Substitutions in a nanobody against an HPt domain-containing protein

The target was an HPt domain-containing protein from Bacteroidota.

Target sequence: MEHYKHINVELLNEVVDGSKELIRDLAEMFFNQAPIFSLQLDELNSKKDFVALGKLAHKIKGSVSTLGMDKIASKMKELETIAKQGLDQEKYPELIQYFKTTSKDAMVELNDLLKRL

Starting nanobody (VHH), numbered sequentially along the chain: QVQLVESGGGLVQAGGSLRLSCAASGYTLDDYIVGWFRQAPGKEREGVAAMIIIMDYTLYADSVKGRFTISRDKGKNTVYLQMDSLKPEDTATYYCAAIDLGTYTGGWSHWGQGTQVTVSS

The two are predicted to dock like this:
Amino acid sequence: MEHYKHINVELLNEVVDGSKELIRDLAEMFFNQAPIFSLQLDELNSKKDFVALGKLAHKIKGSVSTLGMDKIASKMKELETIAKQGLDQEKYPELIQYFKTTSKDAMVELNDLLKRL
Amino acid sequence: QVQLVESGGGLVQAGGSLRLSCAASGYTLDDYIVGWFRQAPGKEREGVAAMIIIMDYTLYADSVKGRFTISRDKGKNTVYLQMDSLKPEDTATYYCAAIDLGTYTGGWSHWGQGTQVTVSS
Repeated sequence: MEHYKHINVELLNEVVDGSKELIRDLAEMFFNQAPIFSLQLDELNSKKDFVALGKLAHKIKGSVSTLGMDKIASKMKELETIAKQGLDQEKYPELIQYFKTTSKDAMVELNDLLKRL
Repeated sequence: QVQLVESGGGLVQAGGSLRLSCAASGYTLDDYIVGWFRQAPGKEREGVAAMIIIMDYTLYADSVKGRFTISRDKGKNTVYLQMDSLKPEDTATYYCAAIDLGTYTGGWSHWGQGTQVTVSS
């Protein structure tokens, strides 16, 4: 019944050891940070600061991994890898757009999860 | 595998303070969540505090908010739990634990041996 597209509730429960309190805290962290990450990704790409872009992608990967967001984590790992080397720059806009779009969808799912706690 | 060793436990009077340390060896903690848990005799183990290291983001159980502070020392690969305003009900064995975000296995898979904290009235 709780089959979400972007969050993995089973993995999230394992991370927080079933604590509803921690689930709320982690969701709030993501609600606050995802819009900021989106702006920072755009800024670093437009400045062509690809080392910093890769470092930010690494940080985002860690953040979304705590929430069981495997697909976003995988895309951010790809961005981290190629940006740190300055490779495949034509892919950066699509990886950034993926994050921006999918993080919004994930926030909708997180909000629904929180209503069911 | 990361190895975790707690220290800093002991006997303290109610209202006092202790600082626990969780030293990590083998791996740097950057890609980990590090947490403190506690278990009193006859009780279930409970989460106390946690830190998502890469984010410097801290989480606390309601029972310890405002009294306990989790922090870290990047240079020593160590996480701390500063425990202030201690109460007899804080008496427990305290454990350091970690989740490896790199493997994304979804669980607290690395545990220390524990350190005893006893708060006398």

All structures and binding outcomes here came from computed models of the interface, and none was measured.

Round 1 tested L59E in CDR2. Note: L59E was expected to weaken the complex with the target. The binder's Leu59 had rested against Leu22, Asp25 and Leu26 on a target helix, and with glutamate there the binder could not be placed reliably. A negative charge probably suited neither the leucines nor the neighbouring aspartate. The starting sequence remained the working design.

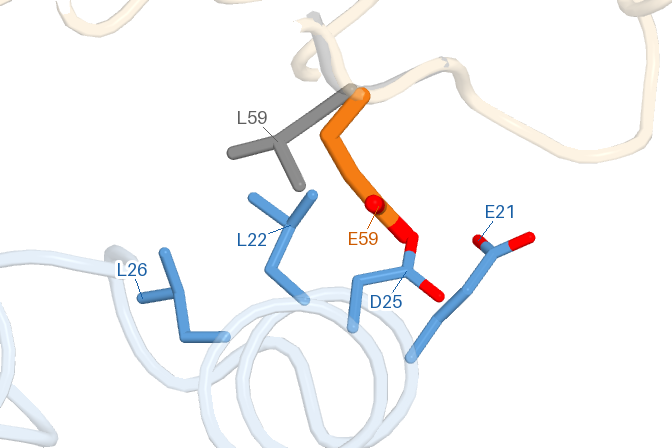
L59E is laid onto the earlier pose beside target Glu21, Leu22, Asp25 and Leu26, with the old side chain gray, the new one orange and target residues blue. These views use one predicted model apiece and draw its polar contacts as dashes; the text counts only contacts that most of the models share.

Round 2 tested Y104D in CDR3. On this prediction, Y104D would make binding about the same. Tyr104 had touched the target's Leu11, whereas aspartate found no steady partner. Elsewhere, binder Leu101 gained packing against target Gly62 and Ser65, and binder Trp108 gained a hydrogen bond to the backbone of target Glu14. Either the tyrosine contributed little or these gains offset its loss. The substitution was not kept.

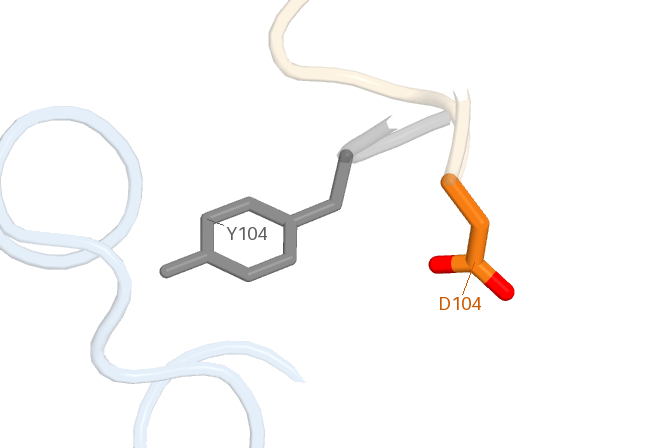
Y104D is shown with the old binder laid onto the new pose and no target residue close enough to draw.

Round 3 tested Y57F in CDR2. The Y57F variant's predicted affinity for the target increased greatly. Tyr57 had hydrogen-bonded to the backbone of target Asp25 and leaned on Met29. Phenylalanine gave up that bond and lay against Asp25, Leu26 and Met29, suggesting that the ring fitted this largely nonpolar patch better without its hydroxyl. Binder Ile33 also gained contact with target Val15, binder Leu101 met target Gly62, and the backbone of framework Gly47 hydrogen-bonded to target Asp17, while binder Tyr104 left target Leu11. Y57F entered the working design.

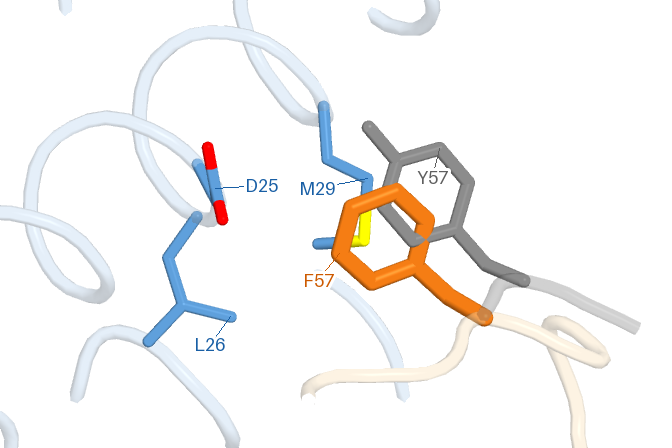
Y57F is shown with target Asp25, Leu26 and Met29.

Round 4 tested W108R in CDR3. Note: W108R was expected to weaken the complex severely. In the working design, Trp108 covered target Glu14 and Val15 and hydrogen-bonded to the Glu14 backbone. The arginine variant had no dependable binding geometry. Although arginine can pair with glutamate, it probably could not replace an indole that offered both a broad nonpolar face and a well-placed donor. Trp108 was retained.

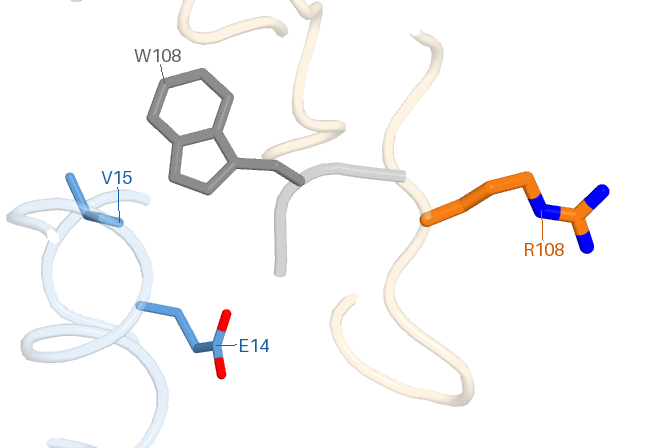
W108R is laid onto the earlier pose beside target Glu14 and Val15.

Round 5 combined I52V/L59F in CDR2. On this prediction, I52V/L59F would make binding much weaker. Ile52 had contacted target Met29 and Thr66, and Leu59 had contacted target Leu22 and Leu26. The variant's placement was too uncertain to assign new contacts. Valine may have left a gap, or phenylalanine may have crowded the helix, but this round could not separate them. Neither was kept.

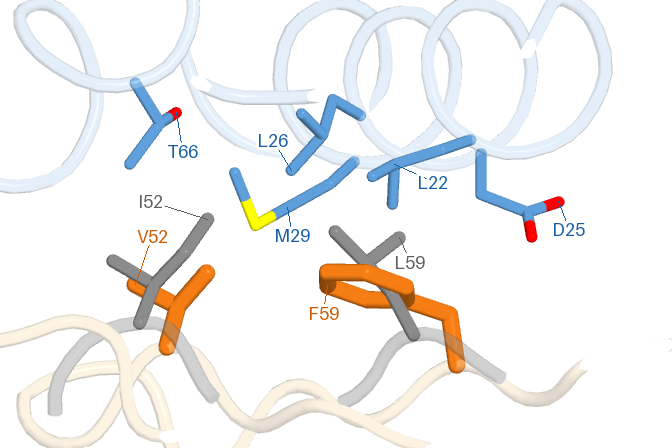
I52V/L59F is shown with target Leu22, Asp25, Leu26, Met29 and Thr66.

Round 6 tested I52L. The I52L variant's predicted affinity decreased sharply. Leucine touched target Met29 and Thr66 just as isoleucine had, so the contacts did not explain the loss. This CDR2 site may have depended on the particular length and branching of isoleucine, which stayed in the working design.

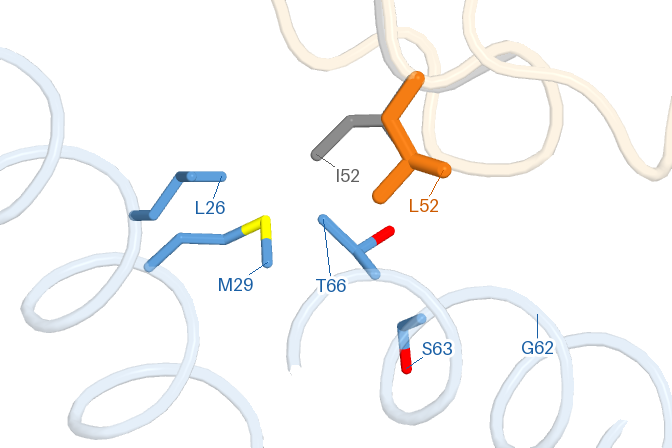
I52L is shown with target Leu26, Met29, Gly62, Ser63 and Thr66.

Round 7 combined D30S/F57V, in CDR1 and CDR2. Note: D30S/F57V was expected to weaken the complex greatly. Asp30 had no consistent partner, while Phe57 had lain across target Asp25, Leu26 and Met29. No trustworthy pose emerged for the variant. Shrinking the ring to valine seemed the likelier cause, although neither substitution was tested alone. Both were dropped.

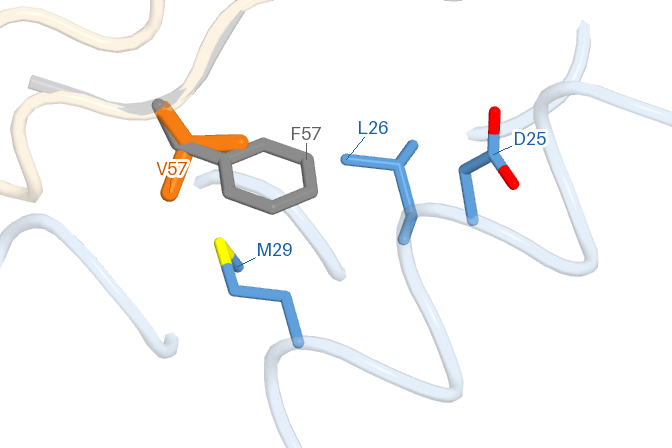
F57V is laid onto the earlier pose beside target Asp25, Leu26 and Met29.

Round 8 combined I33W/L101N, in CDR1 and CDR3. On this prediction, I33W/L101N would make binding far weaker. Trp33 kept isoleucine's contacts with target Val15 and Thr66 and also reached Leu26. Asn101 still touched target Gly62, but a backbone hydrogen bond to Ser65 replaced leucine's packing there. The hydrogen bond from binder Trp108 moved from the backbone of target Glu14 to that of Val15. These contacts did not readily explain so large a loss, though crowding at 33 or a polar group at 101 could have contributed. The pair was discarded.

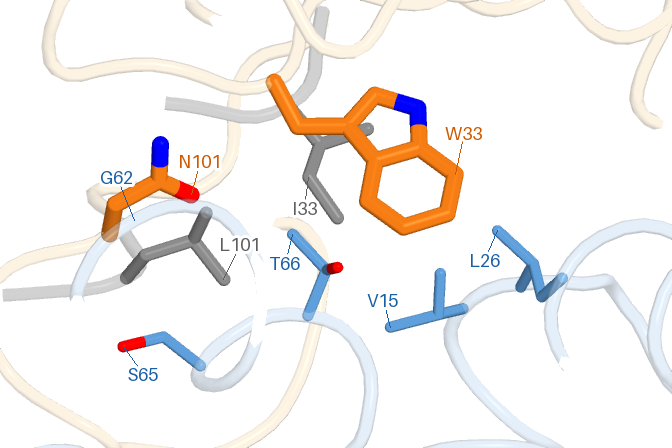
I33W/L101N is shown with target Val15, Leu26, Gly62, Ser65 and Thr66.

Round 9 tested F57R. The F57R variant's computed affinity decreased steeply. Where Phe57 had fitted against target Asp25, Leu26 and Met29, arginine left the binder without a well-defined position. Any attraction to Asp25 was presumably outweighed by the cost of putting a charge against leucine and methionine. Phe57 stayed.

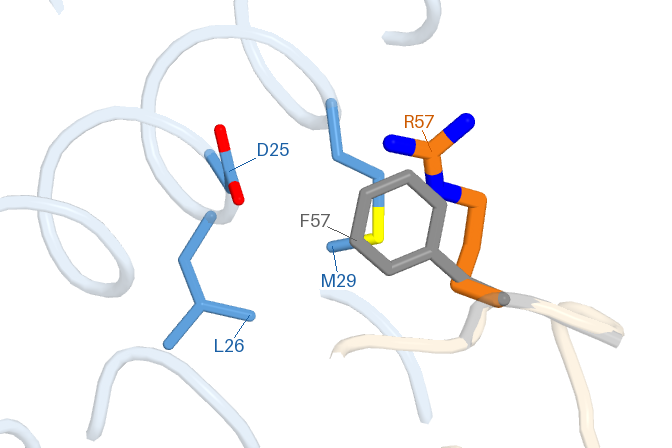
F57R is laid onto the earlier pose beside target Asp25, Leu26 and Met29.

Round 10 tested D31V in CDR1. Note: D31V was expected to leave the complex much weaker. Asp31 had hydrogen-bonded to target His58, and the valine variant could not be positioned with confidence. A valine side chain cannot form that bond, which suggested that this polar contact helped anchor CDR1. Asp31 was retained.

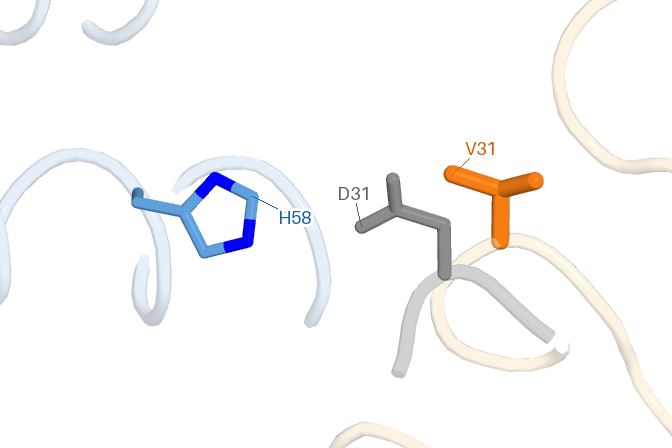
D31V is shown with target His58.

Round 11 combined Y104G/G107R in CDR3. On this prediction, Y104G/G107R would make binding stronger. In the working design, Tyr104 had lain against target Ser65, Asp70 and Ala73, and glycine made no lasting contact in its place. Gly107 had only grazed target Glu14, whereas Arg107 lay along it and formed salt bridges with Glu10 and Glu14. The backbone of binder Trp108 also gained a hydrogen bond to Glu14. Pairing with glutamates a helical turn apart was a plausible source of the gain, but a more flexible loop at 104 may also have helped, and neither change was isolated. Both joined Y57F in the working design.

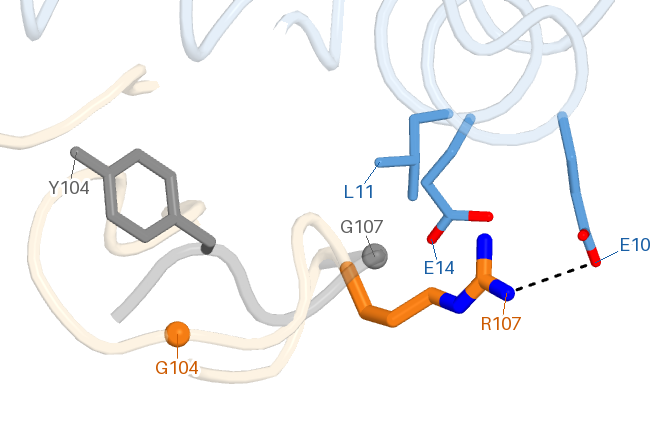
Y104G/G107R is shown with the old binder laid onto the new pose, beside target Glu10, Leu11 and Glu14.

Round 12 combined M55Q/F57M in CDR2. The M55Q/F57M variant's modelled affinity decreased greatly. Met55 had nestled among the target's Met29, Gln33, Phe37, Lys59 and Ser63, and Phe57 had covered target Asp25, Leu26 and Met29. The variant gave no reliable interface. A polar amide in that partly hydrophobic pocket, the loss of the rigid ring, or both could have been responsible. Neither substitution was carried forward.

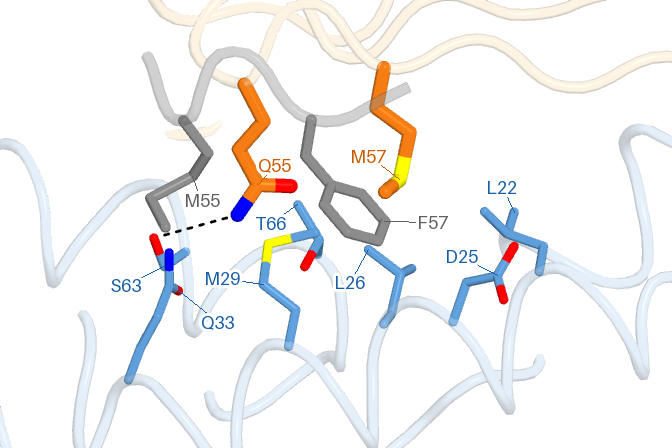
M55Q/F57M is shown with target Leu22, Asp25, Leu26, Met29, Gln33, Ser63 and Thr66.

Round 13 tested L59F alone. Note: L59F was expected to weaken the complex severely. Leu59 had sat against target Leu22 and Leu26. Phenylalanine kept Leu22, lost Leu26 and reached Val15 and Val16 instead. Taken with L59E, this suggested that the site needed leucine's shape as well as its hydrophobicity. It also meant that L59F could have accounted for round 5, leaving the effect of I52V unknown. Leu59 stayed.

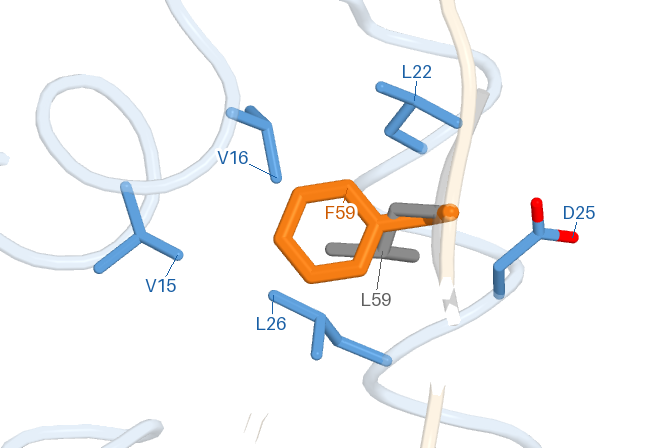
L59F is shown with target Val15, Val16, Leu22, Asp25 and Leu26.

Round 14 tested F57N. On this prediction, F57N would make binding much weaker. With the ring gone from target Asp25, Leu26 and Met29, the binding mode became uncertain. Asparagine was probably too short and too polar to cover that surface, in keeping with the advantage of phenylalanine over tyrosine and arginine. The working design was unchanged.

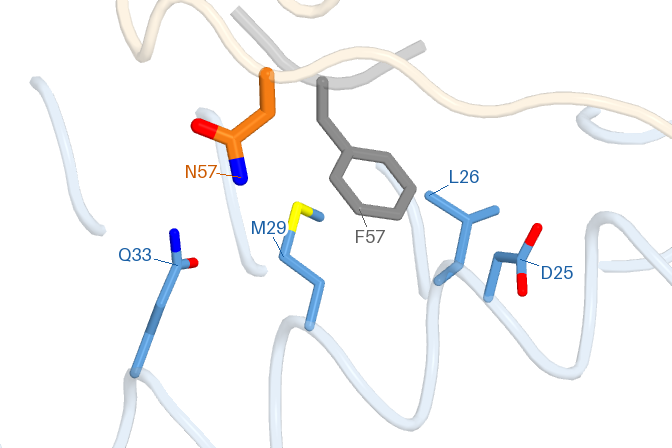
F57N is shown with target Asp25, Leu26, Met29 and Gln33.

Round 15 combined R107Y/W108N in CDR3. The R107Y/W108N variant's predicted affinity decreased sharply. Arg107 had paired with target Glu10 and Glu14, while Trp108 had hydrogen-bonded to Glu14 and covered it and Val15. No convincing pose was found for the variant. Losing the positive charge and the indole together probably loosened this part of the loop, though their shares could not be separated. Both substitutions were dropped.

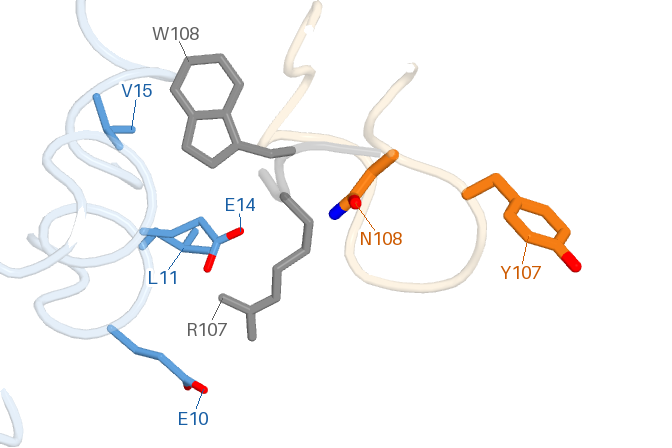
R107Y/W108N is laid onto the earlier pose beside target Glu10, Leu11, Glu14 and Val15.

Round 16 tested W108K. Note: W108K was expected to weaken the complex greatly. Lysine kept none of tryptophan's hold on target Glu14 and Val15, found no other steady partner, and the binder shifted. Its framework Phe37 met target Val15, and its Ile52 moved from target Met29 to Leu26. Binder Ile33 lost target Thr66, and binder Gly47 lost its hydrogen bond to target Asp17. As with arginine, a flexible cation seemed a poor substitute for the indole, which may have helped orient the whole binder. Trp108 stayed.

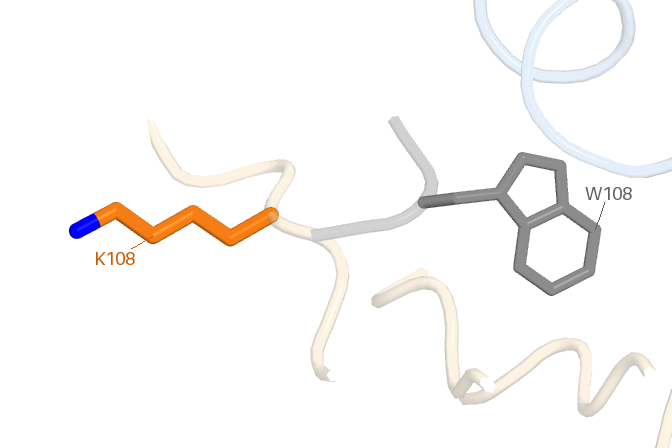
W108K is shown with the old binder laid onto the new pose and no target residue close enough to draw.

Round 17 tested G102D in CDR3. On this prediction, G102D would make binding stronger. Gly102 had made no steady contact, while aspartate formed a salt bridge with target Lys61. The gain probably came from adding a complementary charge at an unused position without giving up existing packing. G102D entered the working design.

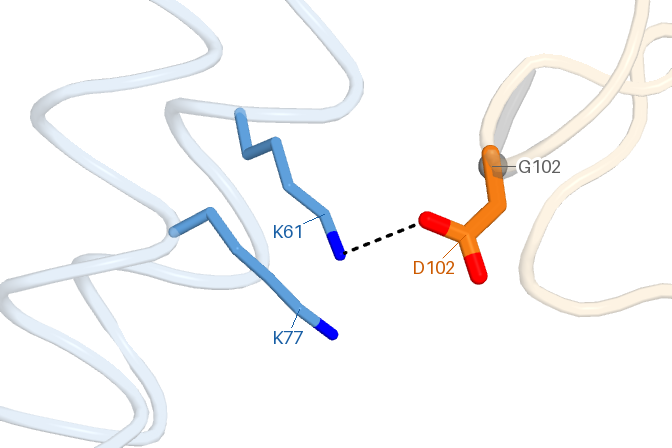
G102D is shown with target Lys61 and Lys77.

The best design overall carried Y57F/G102D/Y104G/G107R. It was predicted to bind far more strongly than the starting nanobody, and its interface was modelled with confidence.

Final sequence: QVQLVESGGGLVQAGGSLRLSCAASGYTLDDYIVGWFRQAPGKEREGVAAMIIIMDFTLYADSVKGRFTISRDKGKNTVYLQMDSLKPEDTATYYCAAIDLDTGTGRWSHWGQGTQVTVSS

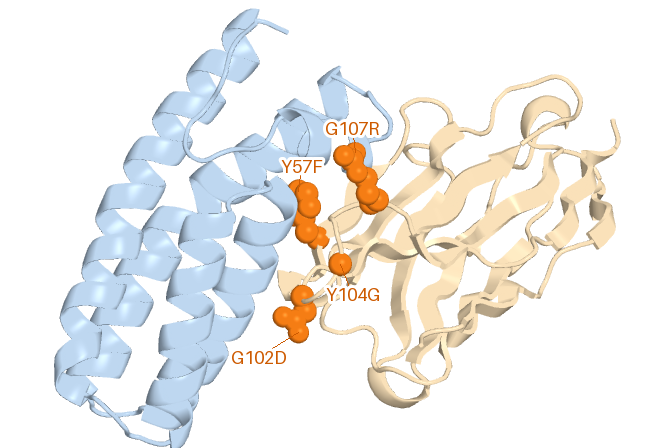
The final complex is shown with the target pale blue, the binder pale orange and the side chains changed by Y57F/G102D/Y104G/G107R as orange spheres.

For this target, the predictions favored a closely fitted nonpolar CDR2: Phe57 against target Asp25 and Met29, Ile52 against Met29 and Thr66, and Leu59 against Leu22 and Leu26. In CDR3 they favored Trp108, both covering target Glu14 and Val15 and hydrogen-bonding to Glu14. The binder's Ile33, Met55 and Leu101 added nonpolar packing, but were changed only in pairs, so their individual requirements were less certain. Around this core, the predictions favored matched polar partners: Asp31 for target His58, Asp102 for target Lys61, and Arg107, introduced together with Gly104, for target Glu10 and Glu14. The tyrosine at binder position 104 appeared dispensable.

The changes to avoid, on these predictions, were charge at binder positions 57, 59 or 108, a small polar residue at 57, and loss of the hydrogen-bonding side chain at 31. Even the hydrophobic exchanges I52L and L59F were strongly disfavored. The models preferred a binder that kept those aliphatic shapes, offered a plain aromatic ring at 57, and added complementary charges where glycine had left the target's surface largely unused.